Scientist: The target is a fimbrial assembly chaperone from Salmonella enterica.

Target sequence: MRRLWSPRRFFALMGGQKNVLRIIRTGGNLPEDRESLYWLDIKSIPSSNPDNKHNTLMLAVKAEFKLIYRPKALTQKPEEVADRLTWSRQGRTLTVKNPTPYYMNFATLSVGSQKVKAPRYVAPFGNAQYTLPAAASGPIVWSIINDFGGTGPEHKQTP

Starting minibinder sequence: MTVRRKFEFTPENPILEGMIIISEDFEVEIEAERKGDTLVITIEATGEDAERLAAIIPRAVAQ

Co-folded model of the target and the binder:
């Protein structure tokens, strides 16, 4: 059985028609006071039929999953505490600090009218930085992805 | 409790990111099957918090 003890990636490479992967936690030294992140990539490999070389529908398809371990002691949800993120700016560098034990997976992030491309996430008790256009000005607005993959409410910090 | 979700991916509508919440009482089985141009992913979660099974989130595709 595989144990999810450190941030690393899993690959599932589909050479055949069907594959099954089981993910279970069996114990270990994972922190009990914060979430842990792992990555699982599932990539569909095109058929090895050489006679079908004009079939552009054989392009690879990839599904990438964040596997987030949440200890039972953590009884809230990221969307309930997303307003605790704090932001600072120095020149073109925007910094976010996450004082919560949850991964903050951004659905949206903007400064005034400027959207941040691919804002990704902020680790528990960590920080992240973004480079803004020099003209970027105005309130910082963010929303996070909830436990069901939807977009949580917007939050705002004014300069 | 057992929760089951099924997702379909195609080259025209690839979903490149998802999120699964795991806990001590939470077990996840992922079945992936290629049906023609479609990648079918079935996620089955069992445990006390299985209803938290995350959906797959569409990723912006660079053109």
């Amino acid at each position: 059985m595989r144990r999810l003890w450190s941030p690393r990636r899993f690959f599932a490479l589909m050479g055949g028609q069907k594959n099954v992967l089981r993910i279970i936690r069996t114990g270990g030294n994972l922190p009990e006071d914060r979430e842990s992140l792992y990555w699982l990539d599932i990539k569909s490999i095109p058929s090895s039929n050489p006679d079908n070389k004009h079939n552009t529908l054989m392009l690879a398809v990839k599904a990438e999953f964040k596997l987030i371990y949440r200890p039972k002691a953590l009884t809230q949800k990221p969307e309930e505490v997303a307003d605790r993120l704090t932001w600072s700016r120095q020149g073109r560098t925007l910094t976010v600090k996450n004082p919560t034990p949850y991964y903050m997976n951004f659905a949206t992030l903007s400064v005034g009218s400027q959207k941040v491309k691919a804002p990704r996430y902020v680790a528990p008790f960590g920080n992240a930085q973004y480079t803004l256009p020099a003209a970027a000005s105005g309130p910082i607005v963010w929303s996070i992805i909830n436990d069901f993959g939807g977009t949580g409410p917007e939050h705002k910090q004014t300069p | 409790m057992t929760v089951r979700r099924k997702f379909e991916f195609t080259p025209e509508n690839p979903i490149l990111e998802g999120m699964i919440i795991i806990s001590e009482d939470f077990e996840v089985e992922i079945e992936a099957e290629r049906k023609g141009d479609t990648l079918v992913i079935t996620i089955e979660a069992t445990g006390e918090d299985a209803e938290r099974l995350a959906a797959i989130i569409p990723r912006a595709v660079a053109q």

All structures and binding outcomes here are computational predictions, with no experimental measurements behind them.

With the starting design as the reference, what does M19E in the binder's second strand do?

Colleague: It ranks lower. The methionine lies against target K66, I68 and N105. The glutamate design cannot be placed reliably on the target, so its contacts offer no explanation.

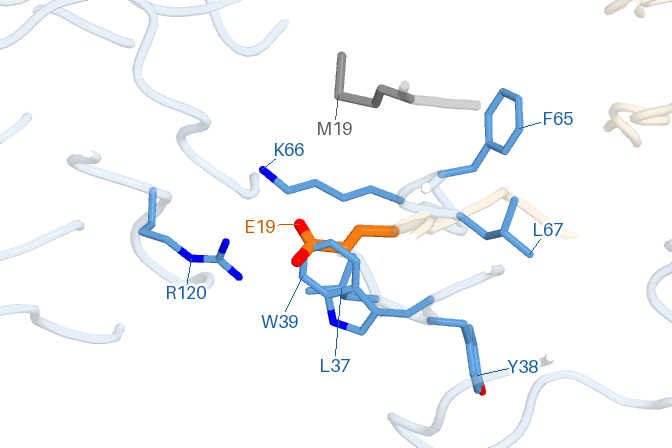
M19E is overlaid on the earlier pose near target F65, K66 and L67, with the old side chain gray, the new one orange and target residues blue. In every panel, a dashed line is a polar contact in that particular model; a bond that most other predictions lack is treated as absent in the text.

Scientist: What about E17D, on the same strand?

Colleague: The rank is essentially unchanged. E17 sits near the like-charged target E64, whereas the shorter aspartate forms a salt bridge with target K66. Binder R59 loses its bridge to E64, which may cancel the benefit.

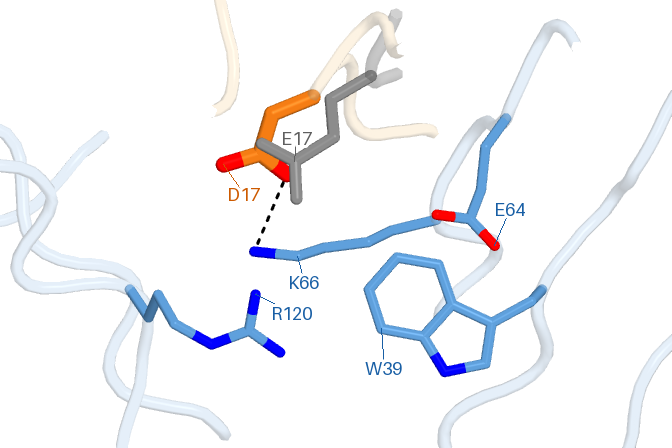
E17D is shown with target E64 and K66.

Scientist: And E27D in the third strand, with D37S in a loop?

Colleague: The predicted effect is neutral. Position 27 trades contact with target I24 for a salt bridge to R22, while position 37 only grazes the target either way. The reference remains the starting design.

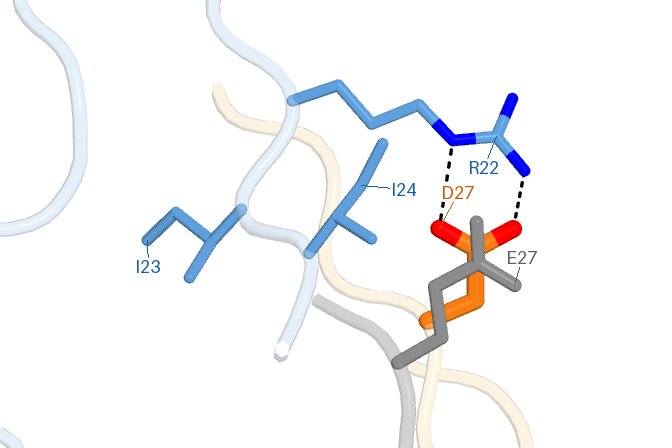
E27D appears beside target R22, I23 and I24.

Scientist: How does F9V in the first strand fare with the loop mutation I57R?

Colleague: That design ranks far higher and becomes the reference. F9 touches target A63, while the smaller valine meets V61. Position 57 exchanges contact with target I145 for a backbone hydrogen bond to F148, and binder P14 also reaches target V61. The binder may settle in more closely, though neither mutation can take sole credit.

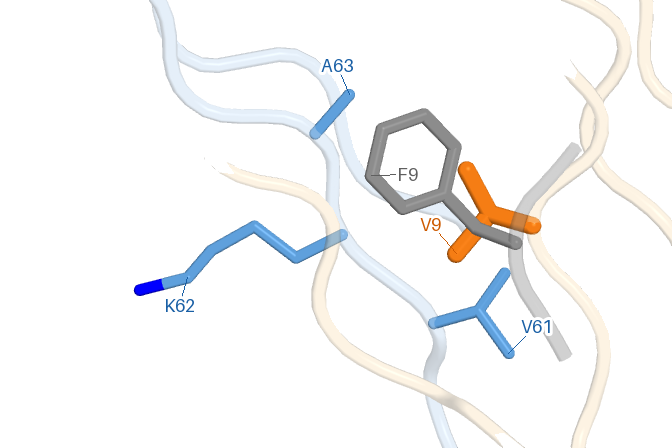
F9V is shown with target V61, K62 and A63.

Scientist: What follows from I22R and E29A, in the second and third strands?

Colleague: A strongly negative predicted effect, with no dependable pose. In the reference, I22 touches target L67 and hydrogen-bonds to the backbone of I68 and R70, while E29 forms a salt bridge with target R22. Putting charge at a hydrophobic contact or removing that bridge could each be costly.

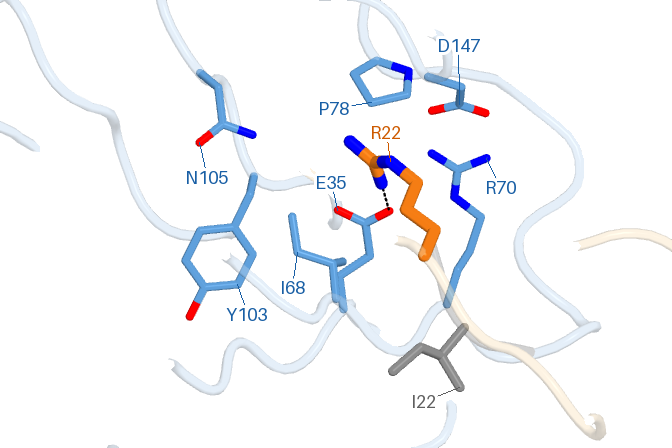
I22R is drawn near target I68, R70 and Y103.

Scientist: And G18P with R34Y, on those same strands?

Colleague: This ranks far lower. G18 pairs with the backbone of target E64 and K66; proline, lacking an amide hydrogen, keeps only the K66 bond. Y34 touches target S44 but loses arginine's hydrogen bonds to G16, Q17 and I45. Disrupted pairing at either site could be responsible.

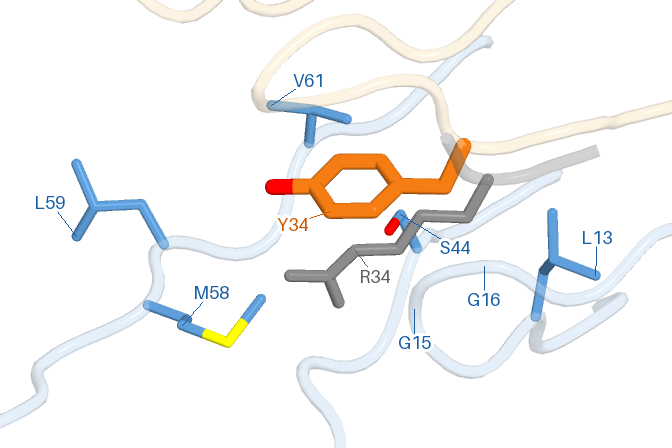
R34Y is shown among target L13, G15, G16 and S44.

Scientist: What about R52P in the helix, together with R57M?

Colleague: The predicted effect is negative. Proline gives up R52's salt bridge to target D147 and its contact with F148, and may distort the helix. M57 rests against target F148 and G149 but lacks the backbone bond. Their contributions cannot be separated.

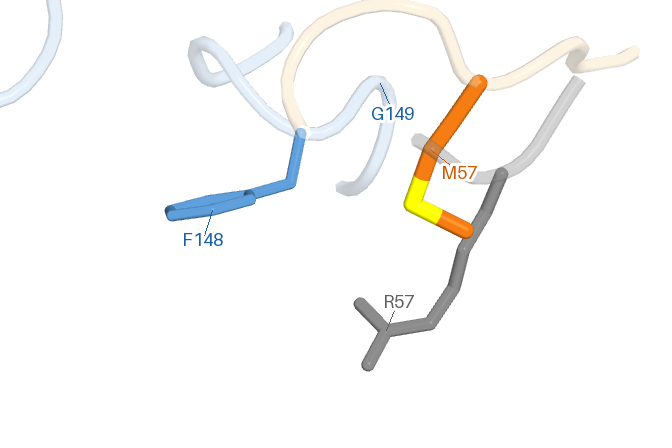
R57M appears beside target F148 and G149.

Scientist: Does the loop mutation G36Y change anything?

Colleague: It ranks level with the reference. Neither residue makes lasting contact with the target, so the added ring apparently has nothing to engage.

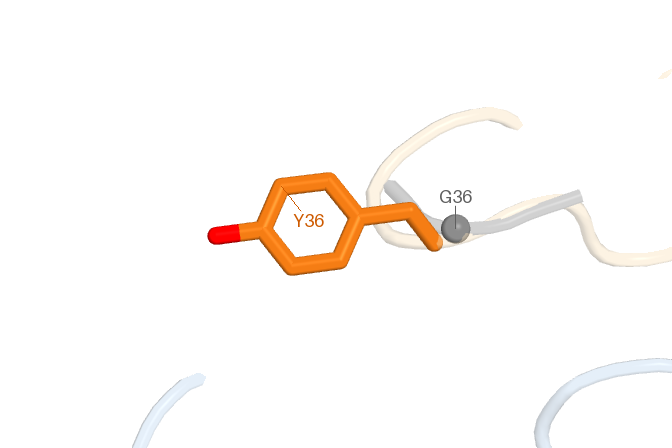
G36Y is shown with no target residue close enough to draw.

Scientist: How about V28W in the third strand?

Colleague: It ranks higher and is carried forward. Valine forms a backbone hydrogen bond with target I23; tryptophan keeps it and also leans against that residue. Binder F26 gains contact with target I23 and R25 too. Fuller coverage of the hydrophobic I23 plausibly explains the gain.

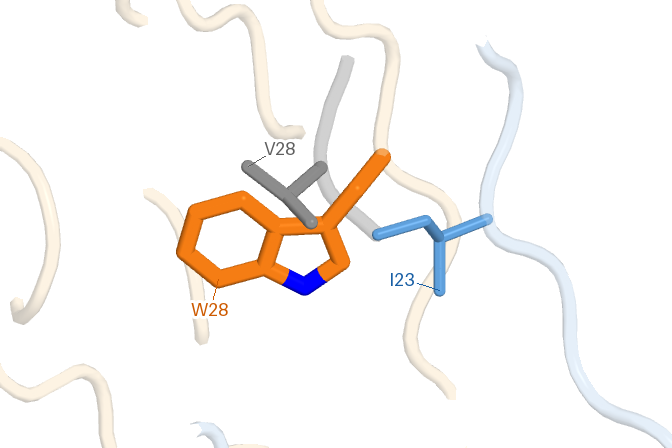
V28W is drawn with target I23.

Scientist: What happens when M19E is combined with the loop mutation I56F?

Colleague: The predicted effect is positive, making this the reference. E19 retains methionine's contacts with target K66, I68, N105 and I145 and adds a salt bridge to K66. I56 only brushes target F148, whereas F56 meets F65, an aromatic partner. Since M19E alone ranks lower in the starting design, either F56 drives the gain or glutamate's value depends on the surrounding mutations.

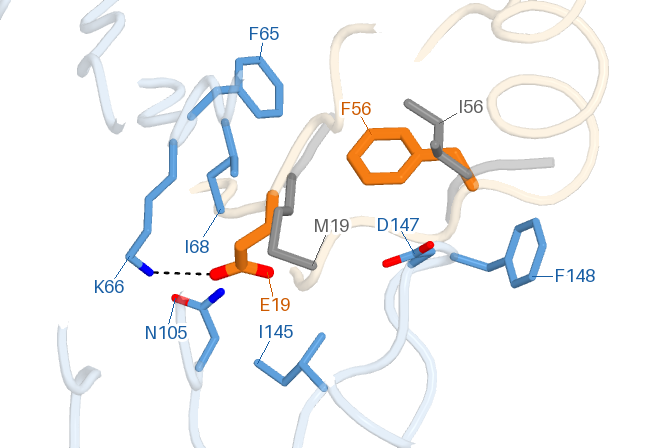
M19E and I56F are shown with target F65, K66, I68 and F148.

Scientist: And I30M in the third strand, with R57N?

Colleague: The rank hardly moves. M30 keeps its backbone bond to target L21, exchanging side-chain contact with I23 for L21, L40 and F65. N57 preserves the backbone bond to target F148, which evidently does not require arginine.

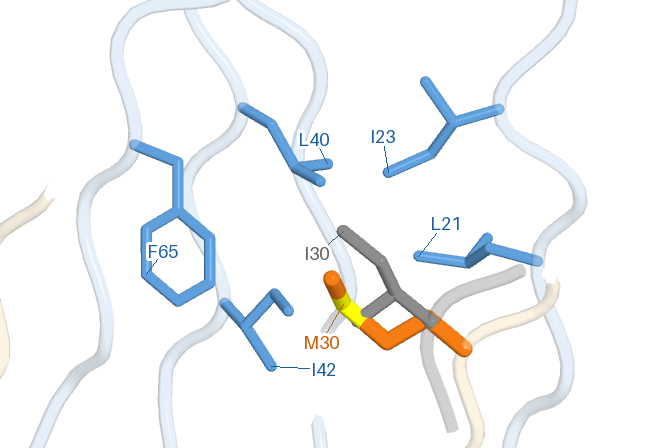
I30M appears among target L21, I23, L40 and F65.

Scientist: What do P14S in a loop and I20R in the second strand do?

Colleague: Together they rank far lower. I20 nestles against target F65 and L67 and pairs with the backbone of K66 and I68. Arginine loses all of that, probably because its charge suits this hydrophobic patch poorly. S14 also loses proline's contact with target V61 and its backbone bond to K62, so the cost may be shared.

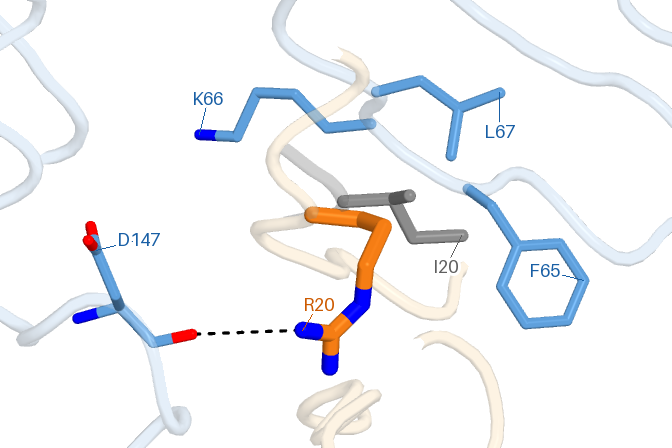
I20R is shown near target F65, K66, L67 and D147.

Scientist: What about R57Y alone?

Colleague: Its predicted effect is neutral. Tyrosine keeps the backbone bond to target F148 and adds contact with G149 and G150 to no evident advantage. That suggests the backbone matters more here than the side chain.

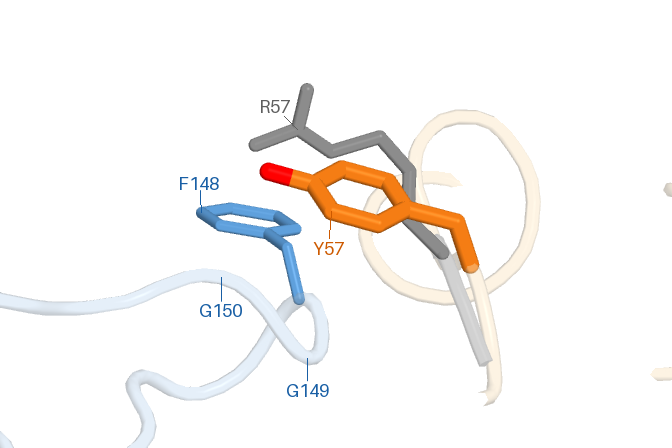
R57Y is drawn beside target F148, G149 and G150.

Scientist: And R57F together with the reversal E19M?

Colleague: That design ranks lower. F57 still bonds to the backbone of target F148, while M19 keeps the same neighbours but loses the salt bridge to target K66. With tyrosine tolerated at 57, the lost bridge is the likelier cause in this background, although it is not isolated.

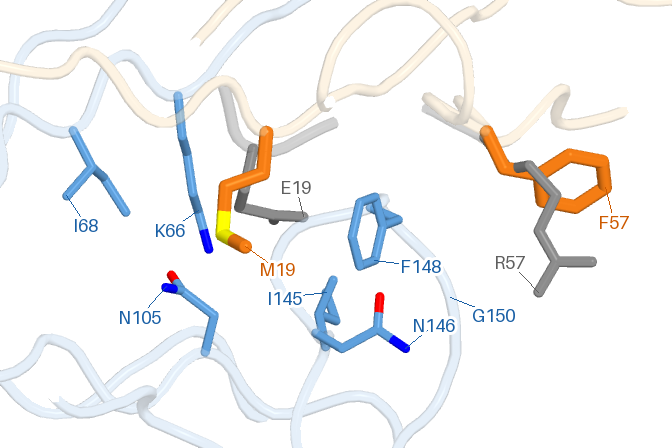
E19M and R57F are shown with target K66, I68 and F148.

Scientist: How do the loop mutations E24I and P58E fare?

Colleague: Their predicted effect is strongly negative. I24 stays against target R25, adds Y69 and removes a like-charge pairing with E32. E58 loses proline's faint contact with target F65. These changes do not readily explain so large a drop; proline may help shape its loop.

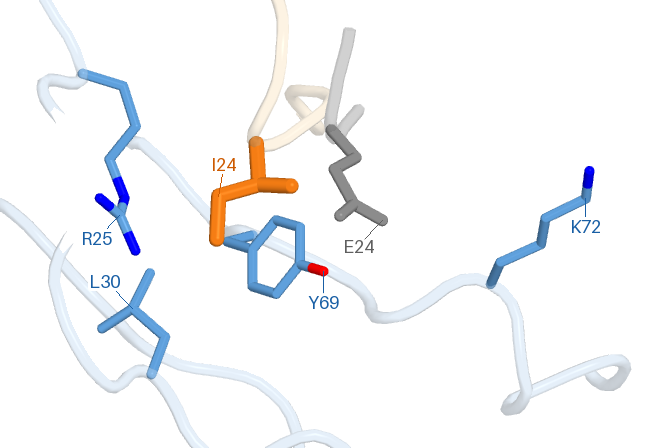
E24I appears near target R25, Y69 and K72.

Scientist: What does P11W do in its loop?

Colleague: It leaves the rank about where it is. Proline sits against target V61, and tryptophan only skims that residue despite its size.

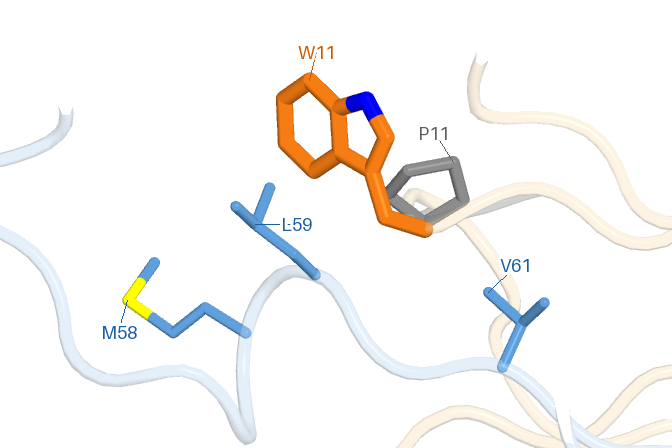
P11W is shown with target M58, L59 and V61.

Scientist: And R34Q in the third strand?

Colleague: There is no appreciable change. Glutamine loses the backbone bond to target Q17 and contact with P46, but keeps a hydrogen bond to the I45 backbone and adds one to S44. A neutral polar side chain seems sufficient.

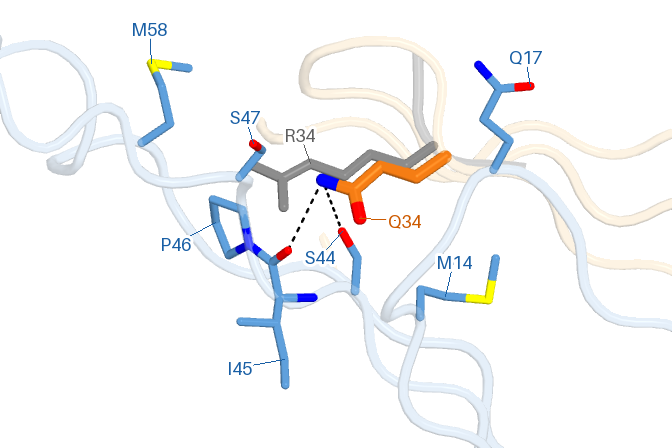
R34Q is drawn with target Q17, S44, I45 and P46.

Scientist: What about G18Q in the second strand?

Colleague: It ranks far lower. The backbone bonds to target E64 and K66 survive, and the new side chain meets F65. Nearby, however, binder P14 loses its hold on target V61 and K62, and binder I15 shifts its contacts. A side chain here may crowd F65 and displace the strand, which would also fit the G18P design.

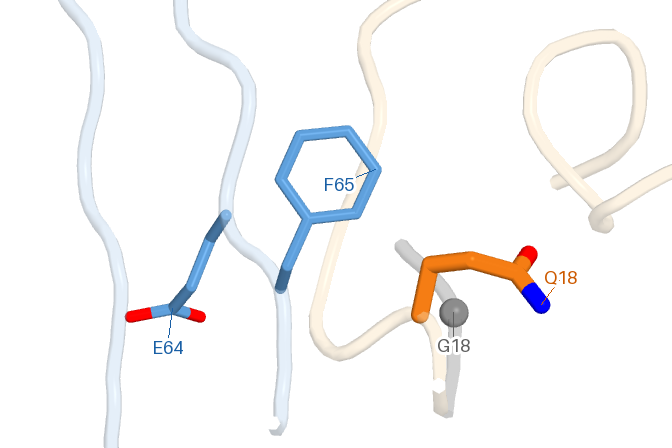
G18Q appears beside target E64 and F65.

Scientist: And I21W, further along that strand?

Colleague: It ranks alongside the reference and is not kept. Tryptophan retains contact with target I68, R70 and D147, reaches N146 and hydrogen-bonds to E35. Possibly offsetting this, binder I20 loses contact with target F65, and binder I22 loses its backbone bond to R70.

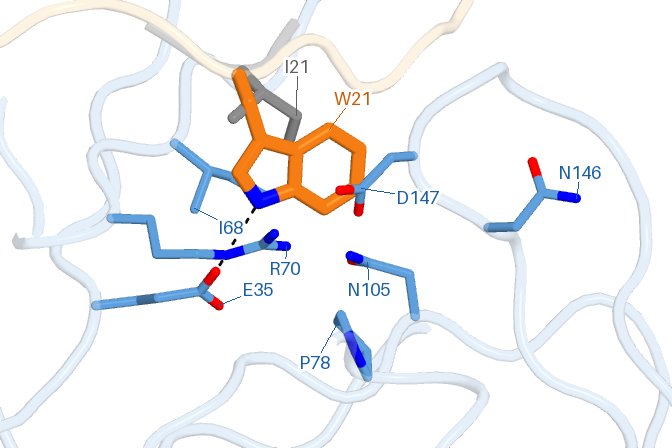
I21W is shown among target E35, I68, R70, N146 and D147.

Scientist: Which design is best overall?

Colleague: The one carrying F9V, M19E, V28W, I56F and I57R. It ranks far higher than the start, and its interface is predicted with confidence.

Its sequence: MTVRRKFEVTPENPILEGEIIISEDFEWEIEAERKGDTLVITIEATGEDAERLAAFRPRAVAQ

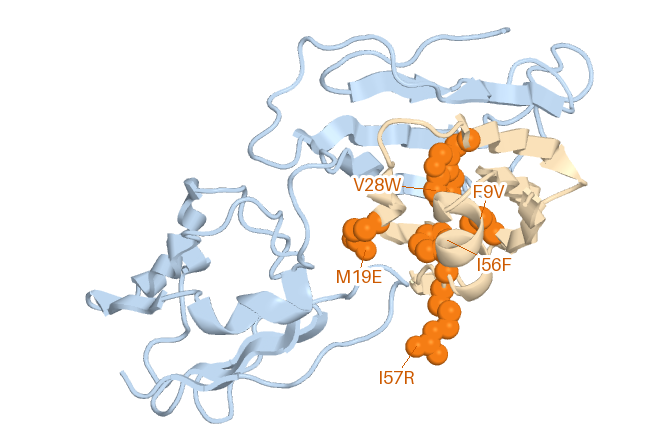
The final complex shows the target in pale blue and the binder in pale orange, with side chains that differ from the start as orange spheres.

Scientist: So what does this target want from a binder?

Colleague: The predictions favor backbone pairing along two target strands: binder residues 14 to 22 run beside target K62 to R70, and binder residues 28 to 34 beside target I23 to Q17. Within that framework they favor glycine at 18, hydrophobic side chains at 20 and 22 facing target F65 and L67, and tryptophan at 28 over target I23.

Evidence from paired mutations also supports a small hydrophobic residue at 9, an aromatic at 56 against target F65 and, in that setting, glutamate at 19 near target K66. Position 57 accepts varied side chains while bonding to the backbone of target F148, and 34 accepts arginine or glutamine.

The predictions disfavor proline or glutamine at 18, as well as designs that put arginine at 20 or 22, put proline at 52, or combine E24I with P58E. Extra bulk at 11, 21 or 36 brings no predicted gain in binding.